The target was ribosomal RNA large subunit methyltransferase H from Aeromonadales.

Target sequence: MKILVIAVGTKMPSWVNEGINEYVKRMPAHIKLVFKEIEADKRGGRDSEERSMQREGRDIIAAIPKKSLVIALDEHGKEHTSMELAKKIASWQSCSMDITLLIGGPNGLSAECKAMAQELWSLSKLTLPHPLVRVFLAETIYRAWSIDAGLPYHRE

Starting minibinder sequence: SGELEAGVRLFMELIEERYRLDQDDPGYARRFAMRAAKNFAREYVRRYMAPGMSPEEQRRAMEALERRLRREIERLIERYR

Folding the sequences together gives this model.
Amino acid sequence: MKILVIAVGTKMPSWVNEGINEYVKRMPAHIKLVFKEIEADKRGGRDSEERSMQREGRDIIAAIPKKSLVIALDEHGKEHTSMELAKKIASWQSCSMDITLLIGGPNGLSAECKAMAQELWSLSKLTLPHPLVRVFLAETIYRAWSIDAGLPYHRE
Amino acid sequence: SGELEAGVRLFMELIEERYRLDQDDPGYARRFAMRAAKNFAREYVRRYMAPGMSPEEQRRAMEALERRLRREIERLIERYR
């Protein structure tokens, strides 16, 4: 099973990449958690922000693998408990389904980009700083897998 | 309005690019496009039209836009048969 995370932004602080790698290297061999970075569009202004999201969205949509379950991260999306996510991971493994998660740039995902997703998720009720979203997602996926596997990552 | 027409045109361009990628499974490609149309109608209305609309007005706008996009997708699919 492949879990592809498509994220906008290529110049993350080193702690972001280190944080992600802590969870990527701990994933079991049969679950490939992979991050792909899309270059952020750096044009300014209000109209430029919307057009920047749309150009970023085109690159994101082009990168989505065939027949993957597409999930967009959005502050208005559905929140899940770690137990709910563990059940989803179990189901995905049984269905031989590849997963693609989308993380927008600082301005978010365009409407066109979100339209490609089958599900919208919110990771937290708190507004997370943009660089932290990637690390939090990696931890969230690993935690959900470890619960499903019966591992003592975080005892409930 | 001209903003809506530009938004619909952009969405249909991206859907067509995606539809071409999925041509080896036309049933999947059609289902993907139709789901995307419903989702785009919701996201567009919420983002650009919802200020100043009642919930009922929003629902009607979403349904009308979805119906339009579904017709556009059917025309798109016909071009690829």
């Amino acid at each position: 099973m492949k879990i592809l995370v498509i994220a906008v932004g290529t110049k993350m602080p080193s702690w972001v990449n280190e944080g992600i790698n802590e969870y990527v290297k701990r994933m079991p061999a049969h679950i490939k958690l992979v991050f792909k970075e899309i270059e952020a569009d750096k044009r300014g202004g209000r109209d430029s922000e919307e057009r920047s999201m749309q150009r970023e969205g085109r690159d994101i949509i082009a990168a989505i693998p065939k027949k993957s379950l597409v999930i967009a991260l959005d502050e208005h999306g559905k929140e899940h408990t770690s137990m709910e996510l563990a059940k989803k991971i179990a189901s995905w493994q049984s269905c031989s389904m590849d997963i693609t998660l989308l993380i927008g740039g600082p301005n978010g995902l365009s409407a066109e980009c979100k339209a490609m997703a089958q599900e919208l998720w919110s990771l937290s009720k708190l507004t997370l700083p943009h660089p932290l979203v990637r690390v939090f997602l990696a931890e969230t996926i690993y935690r959900a897998w470890s619960i499903d596997a019966g591992l003592p990552y975080h005892r409930e | 309005s001209g903003e809506l027409e530009a938004g619909v045109r952009l969405f249909m361009e991206l859907i067509e690019e995606r539809y071409r990628l999925d041509q080896d499974d036309p049933g999947y490609a059609r289902r993907f496009a139709m789901r995307a149309a419903k989702n785009f109608a919701r996201e567009y209305v919420r983002r650009y039209m919802a200020p100043g609309m009642s919930p009922e007005e929003q629902r009607r706008a979403m349904e009308a836009l979805e119906r339009r996009l579904r017709r556009e997708i059917e025309r798109l699919i016909e071009r690829y048969r």

All structures and outcomes described here were computed, so statements about binding reflect the predicted quality of the interface and were not checked by experiment.

The first mutant carried Asp22Glu in helix 1 of the binder, where the aspartate only grazed target Lys66. The replacement was expected to hurt severely, and the starting sequence remained the working design. No reliable binding pose emerged, and the original contact did not explain why one extra methylene mattered so much.

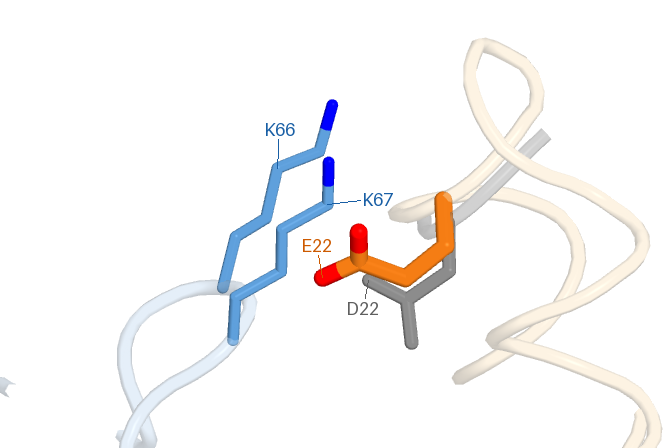
Asp22Glu is shown near target Lys66 and Lys67, with the old side chain in gray, the new one in orange and target residues in blue. These views use one predicted model apiece and draw its polar contacts as dashes; the text counts only contacts that most of the models share.

Asp25Pro changed a residue in the loop between binder helices 1 and 2 that lay against target Lys67 and formed a salt bridge with it. This was expected to hurt badly. The mutant could not be placed with confidence, perhaps because proline both removed the charge pair and restricted the loop backbone.

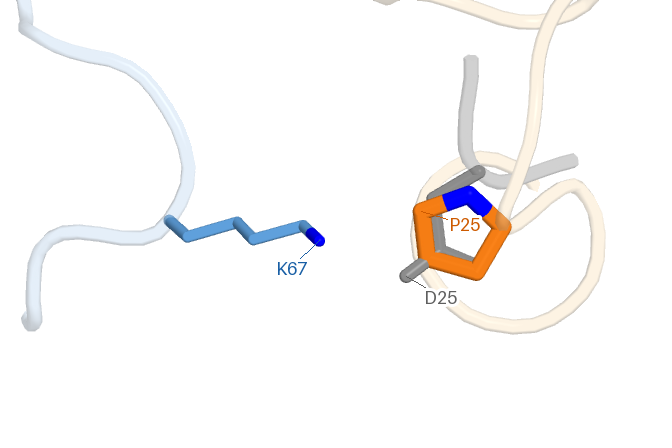
Asp25Pro is shown beside target Lys67.

In helix 2, Arg47Glu reversed the charge of a residue that paired with target Glu50, hydrogen-bonded to the backbone of target Leu109 and sat near the positive charge of target Lys114. The reversal was expected to hurt. Glu47 formed a salt bridge with Lys114 but gave up both earlier bonds, while binder Phe40 and Tyr48 lost their packing against target Ala115 and Glu50, respectively. The new pair apparently did not repay these losses.

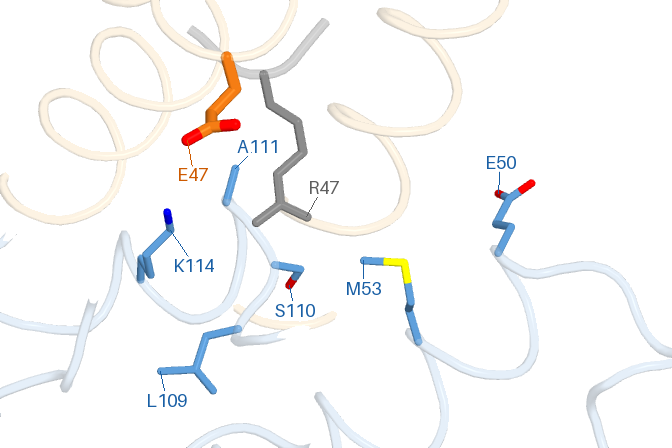
Arg47Glu is shown among target residues including Glu50, Leu109 and Lys114.

Arg18Leu replaced a helix 1 arginine that rested on target Ile64 and hydrogen-bonded to its backbone. Leucine was expected to hurt greatly here, and no dependable complex was obtained. Its side chain could offer nonpolar contact but no hydrogen bond, suggesting that the reach and polar tip of arginine mattered.

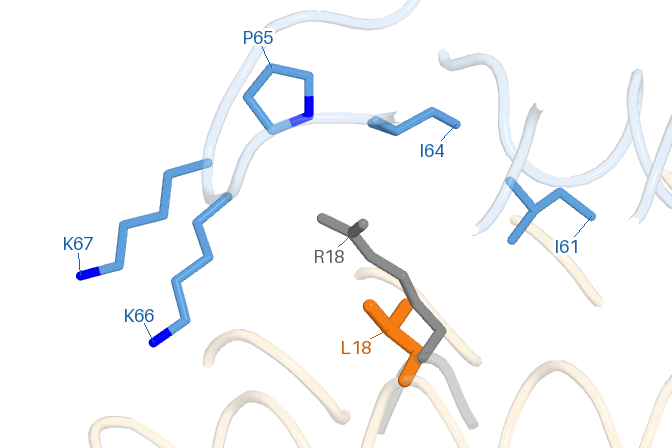
Arg18Leu is shown with target Ile61 and Ile64 through Lys67.

The double mutant Glu17Arg/Phe32Trp altered a helix 1 glutamate salt-bridged to target Arg58 and a helix 2 ring lying on target Met116. Together the replacements were expected to hurt. Trp32 contacted target Met116 and Gln118 and hydrogen-bonded to the Met116 backbone, and binder Phe11 reached target Ala115. However, Arg17 found no lasting partner, and binder Glu13 also lost its bridge to Arg58. Placing a positive charge near Arg58 probably outweighed the gains, although neither replacement was tested alone.

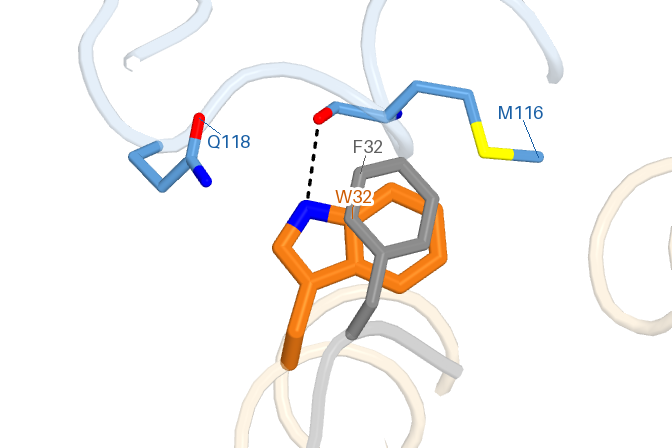
Phe32Trp is shown with target Met116 and Gln118.

Phe40Tyr added a hydroxyl to the helix 2 ring that covered target Ala111, Glu112 and Ala115. It was expected to help substantially, and this mutant became the working design. Tyr40 kept the same neighbors, and binder Arg47 gained contact with target Ser110. A ring with a polar edge may have better suited a patch combining alanines with a glutamate, but the small change in contacts did not account for the size of the gain.

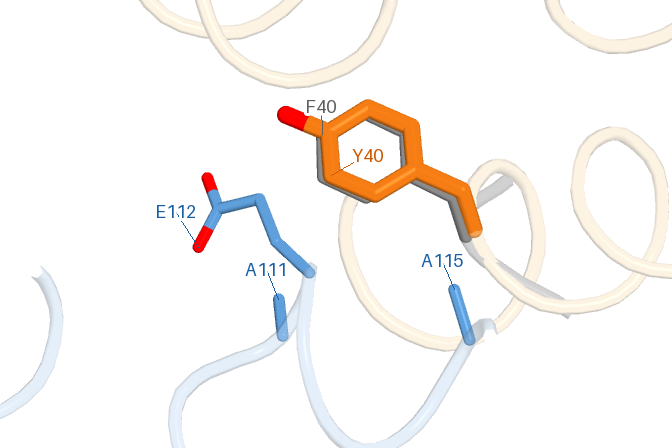
Phe40Tyr is shown against target Ala111, Glu112 and Ala115.

Glu17Val/Arg18Phe changed adjacent helix 1 residues. Glu17 had paired with target Arg58, while Arg18 had lain against target Ile61 and Ile64 and bonded to the Ile64 backbone. The combination was expected to hurt severely and yielded no trustworthy pose. Neither nonpolar side chain could reproduce the polar bond of its predecessor, and either loss might have contributed.

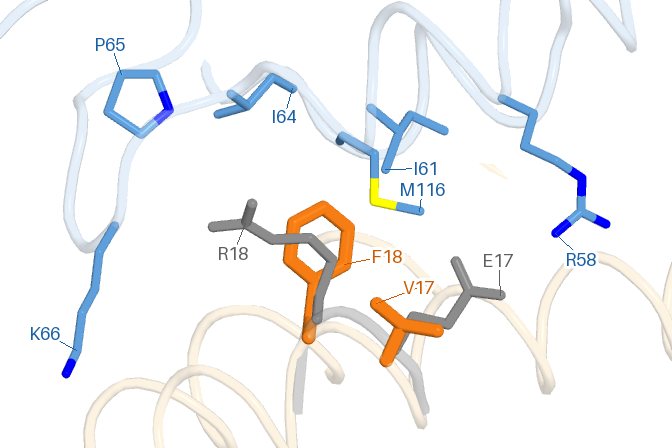
Glu17Val/Arg18Phe is shown with target residues including Arg58, Ile61 and Ile64.

Both replacements in Ala36Val/Arg47Phe fell in helix 2. Ala36 had only brushed target Ala115 and Met116, whereas Arg47 had bonded to the backbone of target Leu109 and contacted target Ser110 and Ala111, close to Lys114. This pair was expected to hurt considerably. No binding mode was established, so crowding by the branched valine could not be distinguished from loss of the arginine hydrogen bond as a cause.

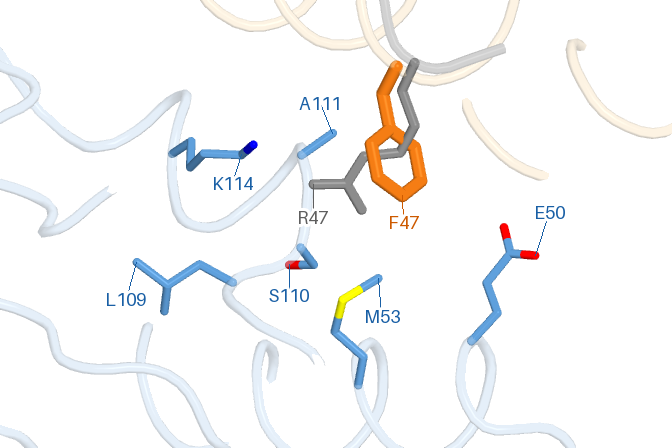
Arg47Phe is shown near target residues including Leu109, Ser110, Ala111 and Lys114.

Arg18Tyr put a phenol ring in place of the arginine that touched target Ile61 and Ile64 and bonded to the latter's backbone. The change was expected to hurt markedly. Tyr18 made only a glancing contact with target Lys67. Although the backbone of binder Leu21 gained a hydrogen bond to target Lys66, binder Phe11 lost target Met116, and binder Arg47 lost target Leu109 and Ser110. A hydroxyl on a rigid ring seemed a poor substitute for a flexible guanidinium side chain.

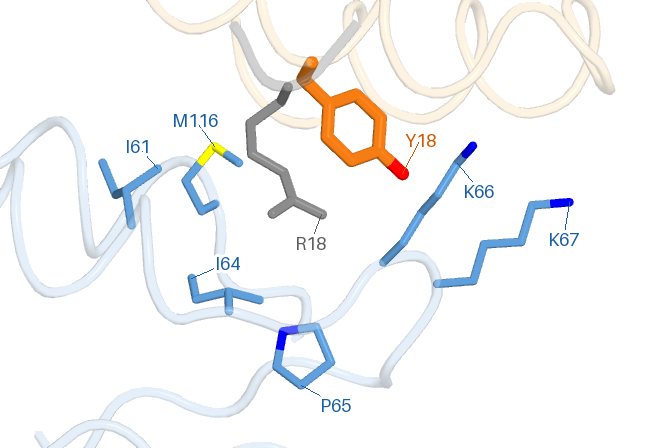
Arg18Tyr is shown with target residues including Ile61, Ile64 and Lys67.

Arg18Phe was next made alone, again replacing the side chain that met target Ile61 and Ile64. Even with binder Glu17 intact, it was expected to hurt severely, and no credible pose was found. Phenylalanine at this position was thus enough to disrupt the modelled complex, plausibly because its ring could not hydrogen-bond to the target backbone.

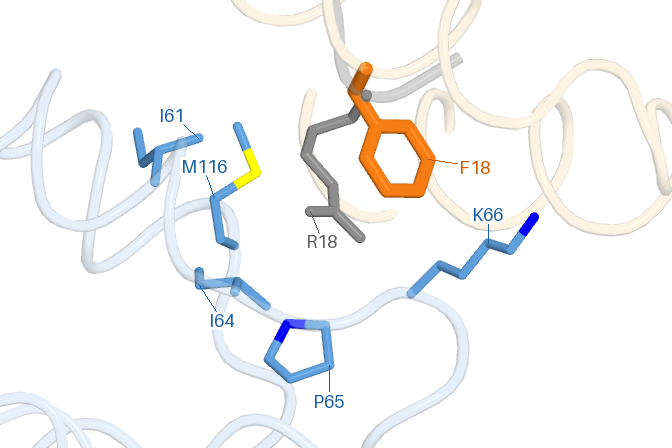
Arg18Phe is shown near target Ile61, Ile64, Pro65, Lys66 and Met116.

Leu10Ile/Glu17Gln made two conservative changes in helix 1, where Leu10 rested on target Gln54 and Glu112 and Glu17 paired with target Arg58. They were expected to hurt a great deal. Ile10 retained the leucine's partners, while Gln17 exchanged the salt bridge for a hydrogen bond to the Arg58 backbone. Binder Phe11, Leu14 and Arg18 gained contacts with target Ala115, Met116 and Pro65, respectively, and binder Arg47 lost target Ser110. The missing charge or the altered branching may have been responsible; the added contacts did not compensate.

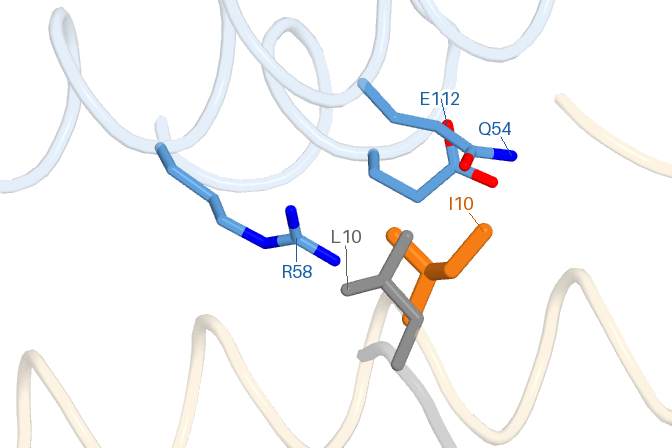
Leu10Ile is shown with target Gln54, Arg58 and Glu112.

Tyr28Gln replaced a helix 2 ring that leaned on target Lys67. It was expected to make little difference and was not carried forward. Gln28 scarcely reached the lysine, and binder Arg46 came near the like charge of target Lys114. The aromatic contact therefore appeared dispensable.

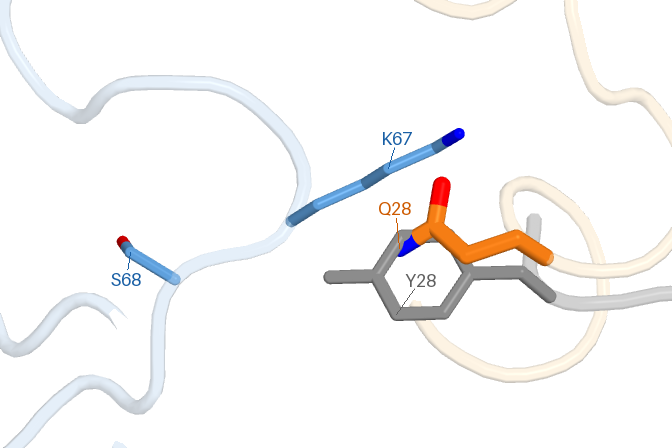
Tyr28Gln is shown beside target Lys67 and Ser68.

Gly7Arg introduced a long, charged side chain at a helix 1 position that had only marginal contact with target Glu112. This replacement was expected to help, and it joined Tyr40 in the working design. Arg7 lay against target Glu50 and formed salt bridges with both Glu50 and Glu112. Binder Tyr40 also gained a hydrogen bond to Glu112, while binder Arg47 lost contact with target Ser110. The arginine likely supplied a countercharge to an acidic patch that glycine could not engage.

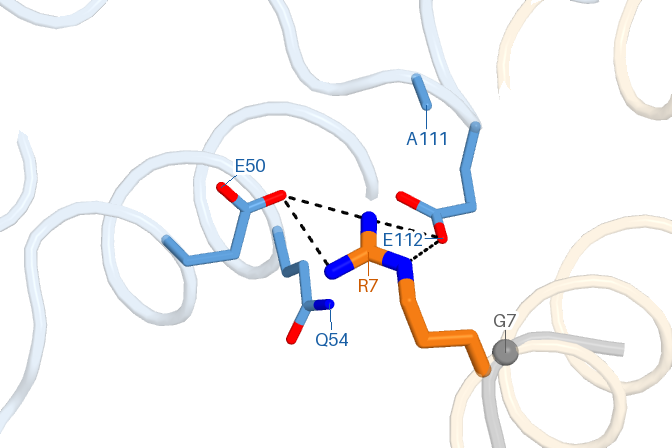
Gly7Arg is shown with target Glu50, Gln54, Ala111 and Glu112.

Tyr40Lys exchanged the ring that now both covered target Ala111, Glu112 and Ala115 and hydrogen-bonded to Glu112. Lysine was expected to hurt drastically, leaving no well-defined complex. Although its charge could in principle complement Glu112, it lacked the broad, flat surface shared by phenylalanine and tyrosine, which this patch appeared to need.

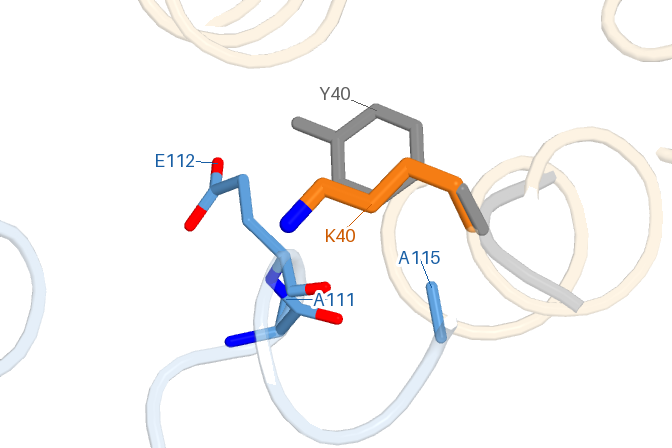
Tyr40Lys is shown against target Ala111, Glu112 and Ala115.

Arg18Phe was then made in the Arg7 background, where Arg18 contacted target Ile64 and hydrogen-bonded to the backbones of both Ile61 and Ile64. Once again it was expected to hurt severely, and the binder could not be positioned reliably. The salt bridges at position 7 apparently could not make up for losing this anchor.

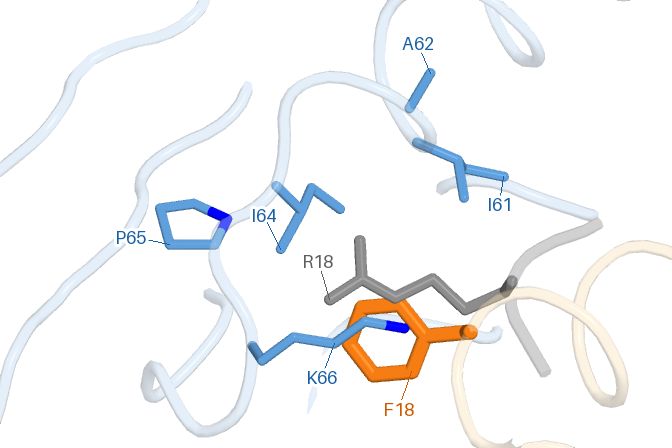
Arg18Phe is shown with target Ile61, Ala62, Ile64, Pro65 and Lys66.

Glu17Asp/Ala36Leu shortened the helix 1 acid paired with target Arg58 and enlarged the helix 2 alanine, which now rested on target Met116. The two were expected to hurt substantially. Asp17 had no persistent contact, while Leu36 still touched Met116. Binder Phe11 and Ile15 lost Met116 and binder Leu14 lost target Ile61, although binder Arg18 and Tyr48 gained packing against target Met116 and Glu50, respectively. Aspartate may have been too short for the bridge, and leucine may have displaced its neighbors, but the effects were not separated.

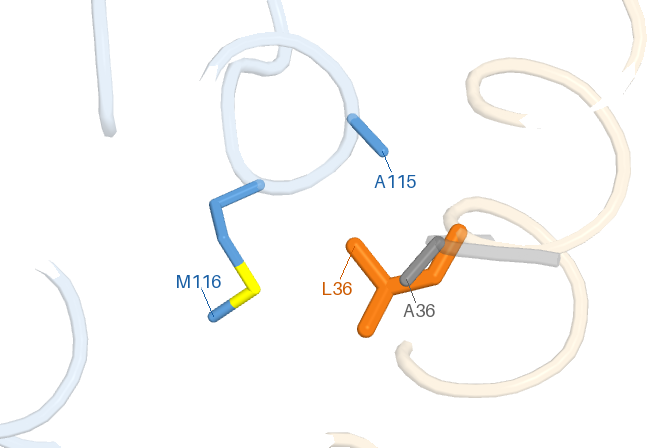
Ala36Leu is shown beside target Ala115 and Met116.

Arg35Leu/Glu43Gln removed two charges from helix 2. Arg35 had contacted target Gln118, and Glu43 had lain along target Lys114 in a salt bridge. This mutant was expected to hurt binding. Leu35 kept the Gln118 contact, and Gln43 touched target Ala111 and Lys114 without the charge pair. Binder Arg18 lost its bond to target Ile61 and binder Arg47 lost target Ala111, whereas binder Tyr48 gained packing against target Glu50. The missing salt bridge was a plausible but unisolated cause.

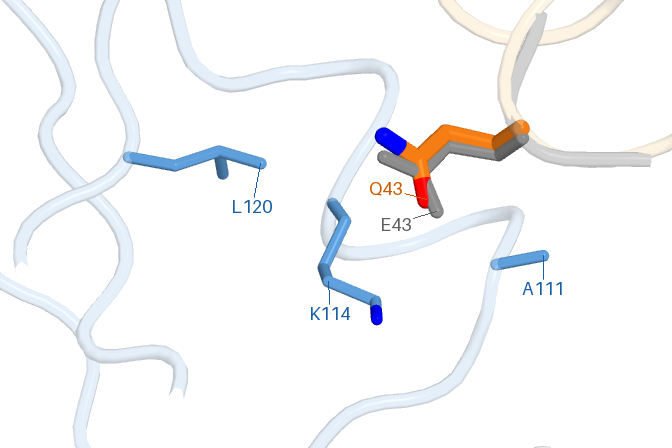
Glu43Gln is shown with target Ala111, Lys114 and Leu120.

Asp22Glu/Arg46Leu lengthened the helix 1 aspartate that skimmed target Lys66 and replaced a helix 2 arginine with no stable target contact. The pair was expected to help, and both replacements entered the working design. Glu22 lay against target Lys66 and Lys67 and hydrogen-bonded to the Lys67 backbone, while binder Tyr28 lost its own bond to that backbone. Leu46 had no consistent partner. Binder Arg7 and Leu21 gained packing against target Gln54 and Lys66, respectively, and binder Arg18 bonded to the backbone of target Pro65. Removing Arg46 may have eased repulsion from target Lys114. Because Asp22Glu alone had been expected to hurt the starting design severely, any benefit from it presumably depended on Leu46 or the earlier replacements.

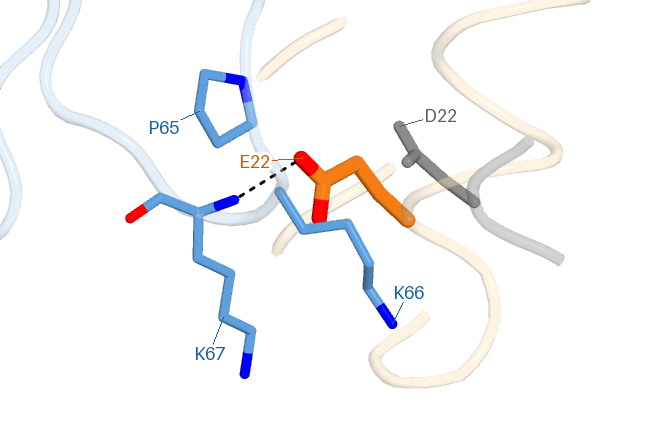
Asp22Glu is shown with target Pro65, Lys66 and Lys67.

The best design overall was Gly7Arg/Asp22Glu/Phe40Tyr/Arg46Leu, which had a confidently modelled interface and was predicted to be far better than the start.

Final sequence: SGELEARVRLFMELIEERYRLEQDDPGYARRFAMRAAKNYAREYVLRYMAPGMSPEEQRRAMEALERRLRREIERLIERYR

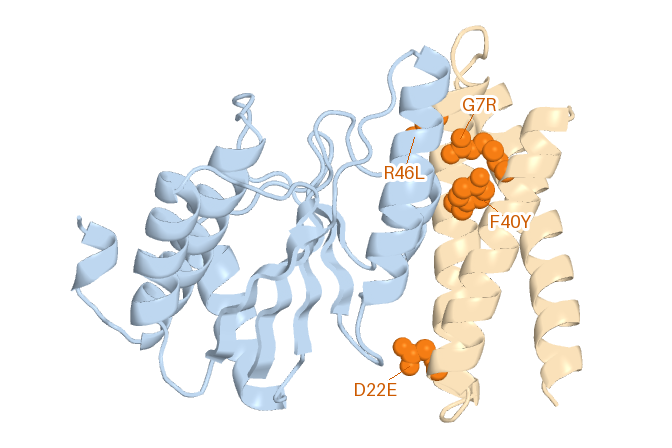
The final complex is shown with the target in pale blue, the binder in pale orange and the side chains that differ from the start as orange spheres.

For this target, the predictions favored arginine at binder position 18, bonded to the target backbone at Ile61, Ile64 and Pro65; tyrosine at position 40, covering target Ala111, Glu112 and Ala115; and arginine at position 7, bridging target Glu50 and Glu112. Single replacements supported each choice. The favored interface also kept nonpolar binder residues, with Leu14 on target Ile61 and Ile15 and Phe32 on target Met116, while binder Asn39 and Arg47 bonded to the target backbone. Of these, only Arg47 was tested alone.

Acidic binder residues were favored opposite the target's basic ones: Glu13 at Arg58, Asp24 at Lys66, Asp25 at Lys67 and Glu43 at Lys114. Binder Glu17 seemed worth keeping, although it was changed only in double mutants and its bridge to Arg58 was not among the final contacts. Binder position 28 tolerated glutamine, and Glu22 was favored only alongside Leu46, Arg7 and Tyr40. In the binder, the predictions argued against leucine or aromatic rings at position 18, lysine at 40, proline at 25, glutamate at 47 and, less certainly, anything larger than alanine at 36.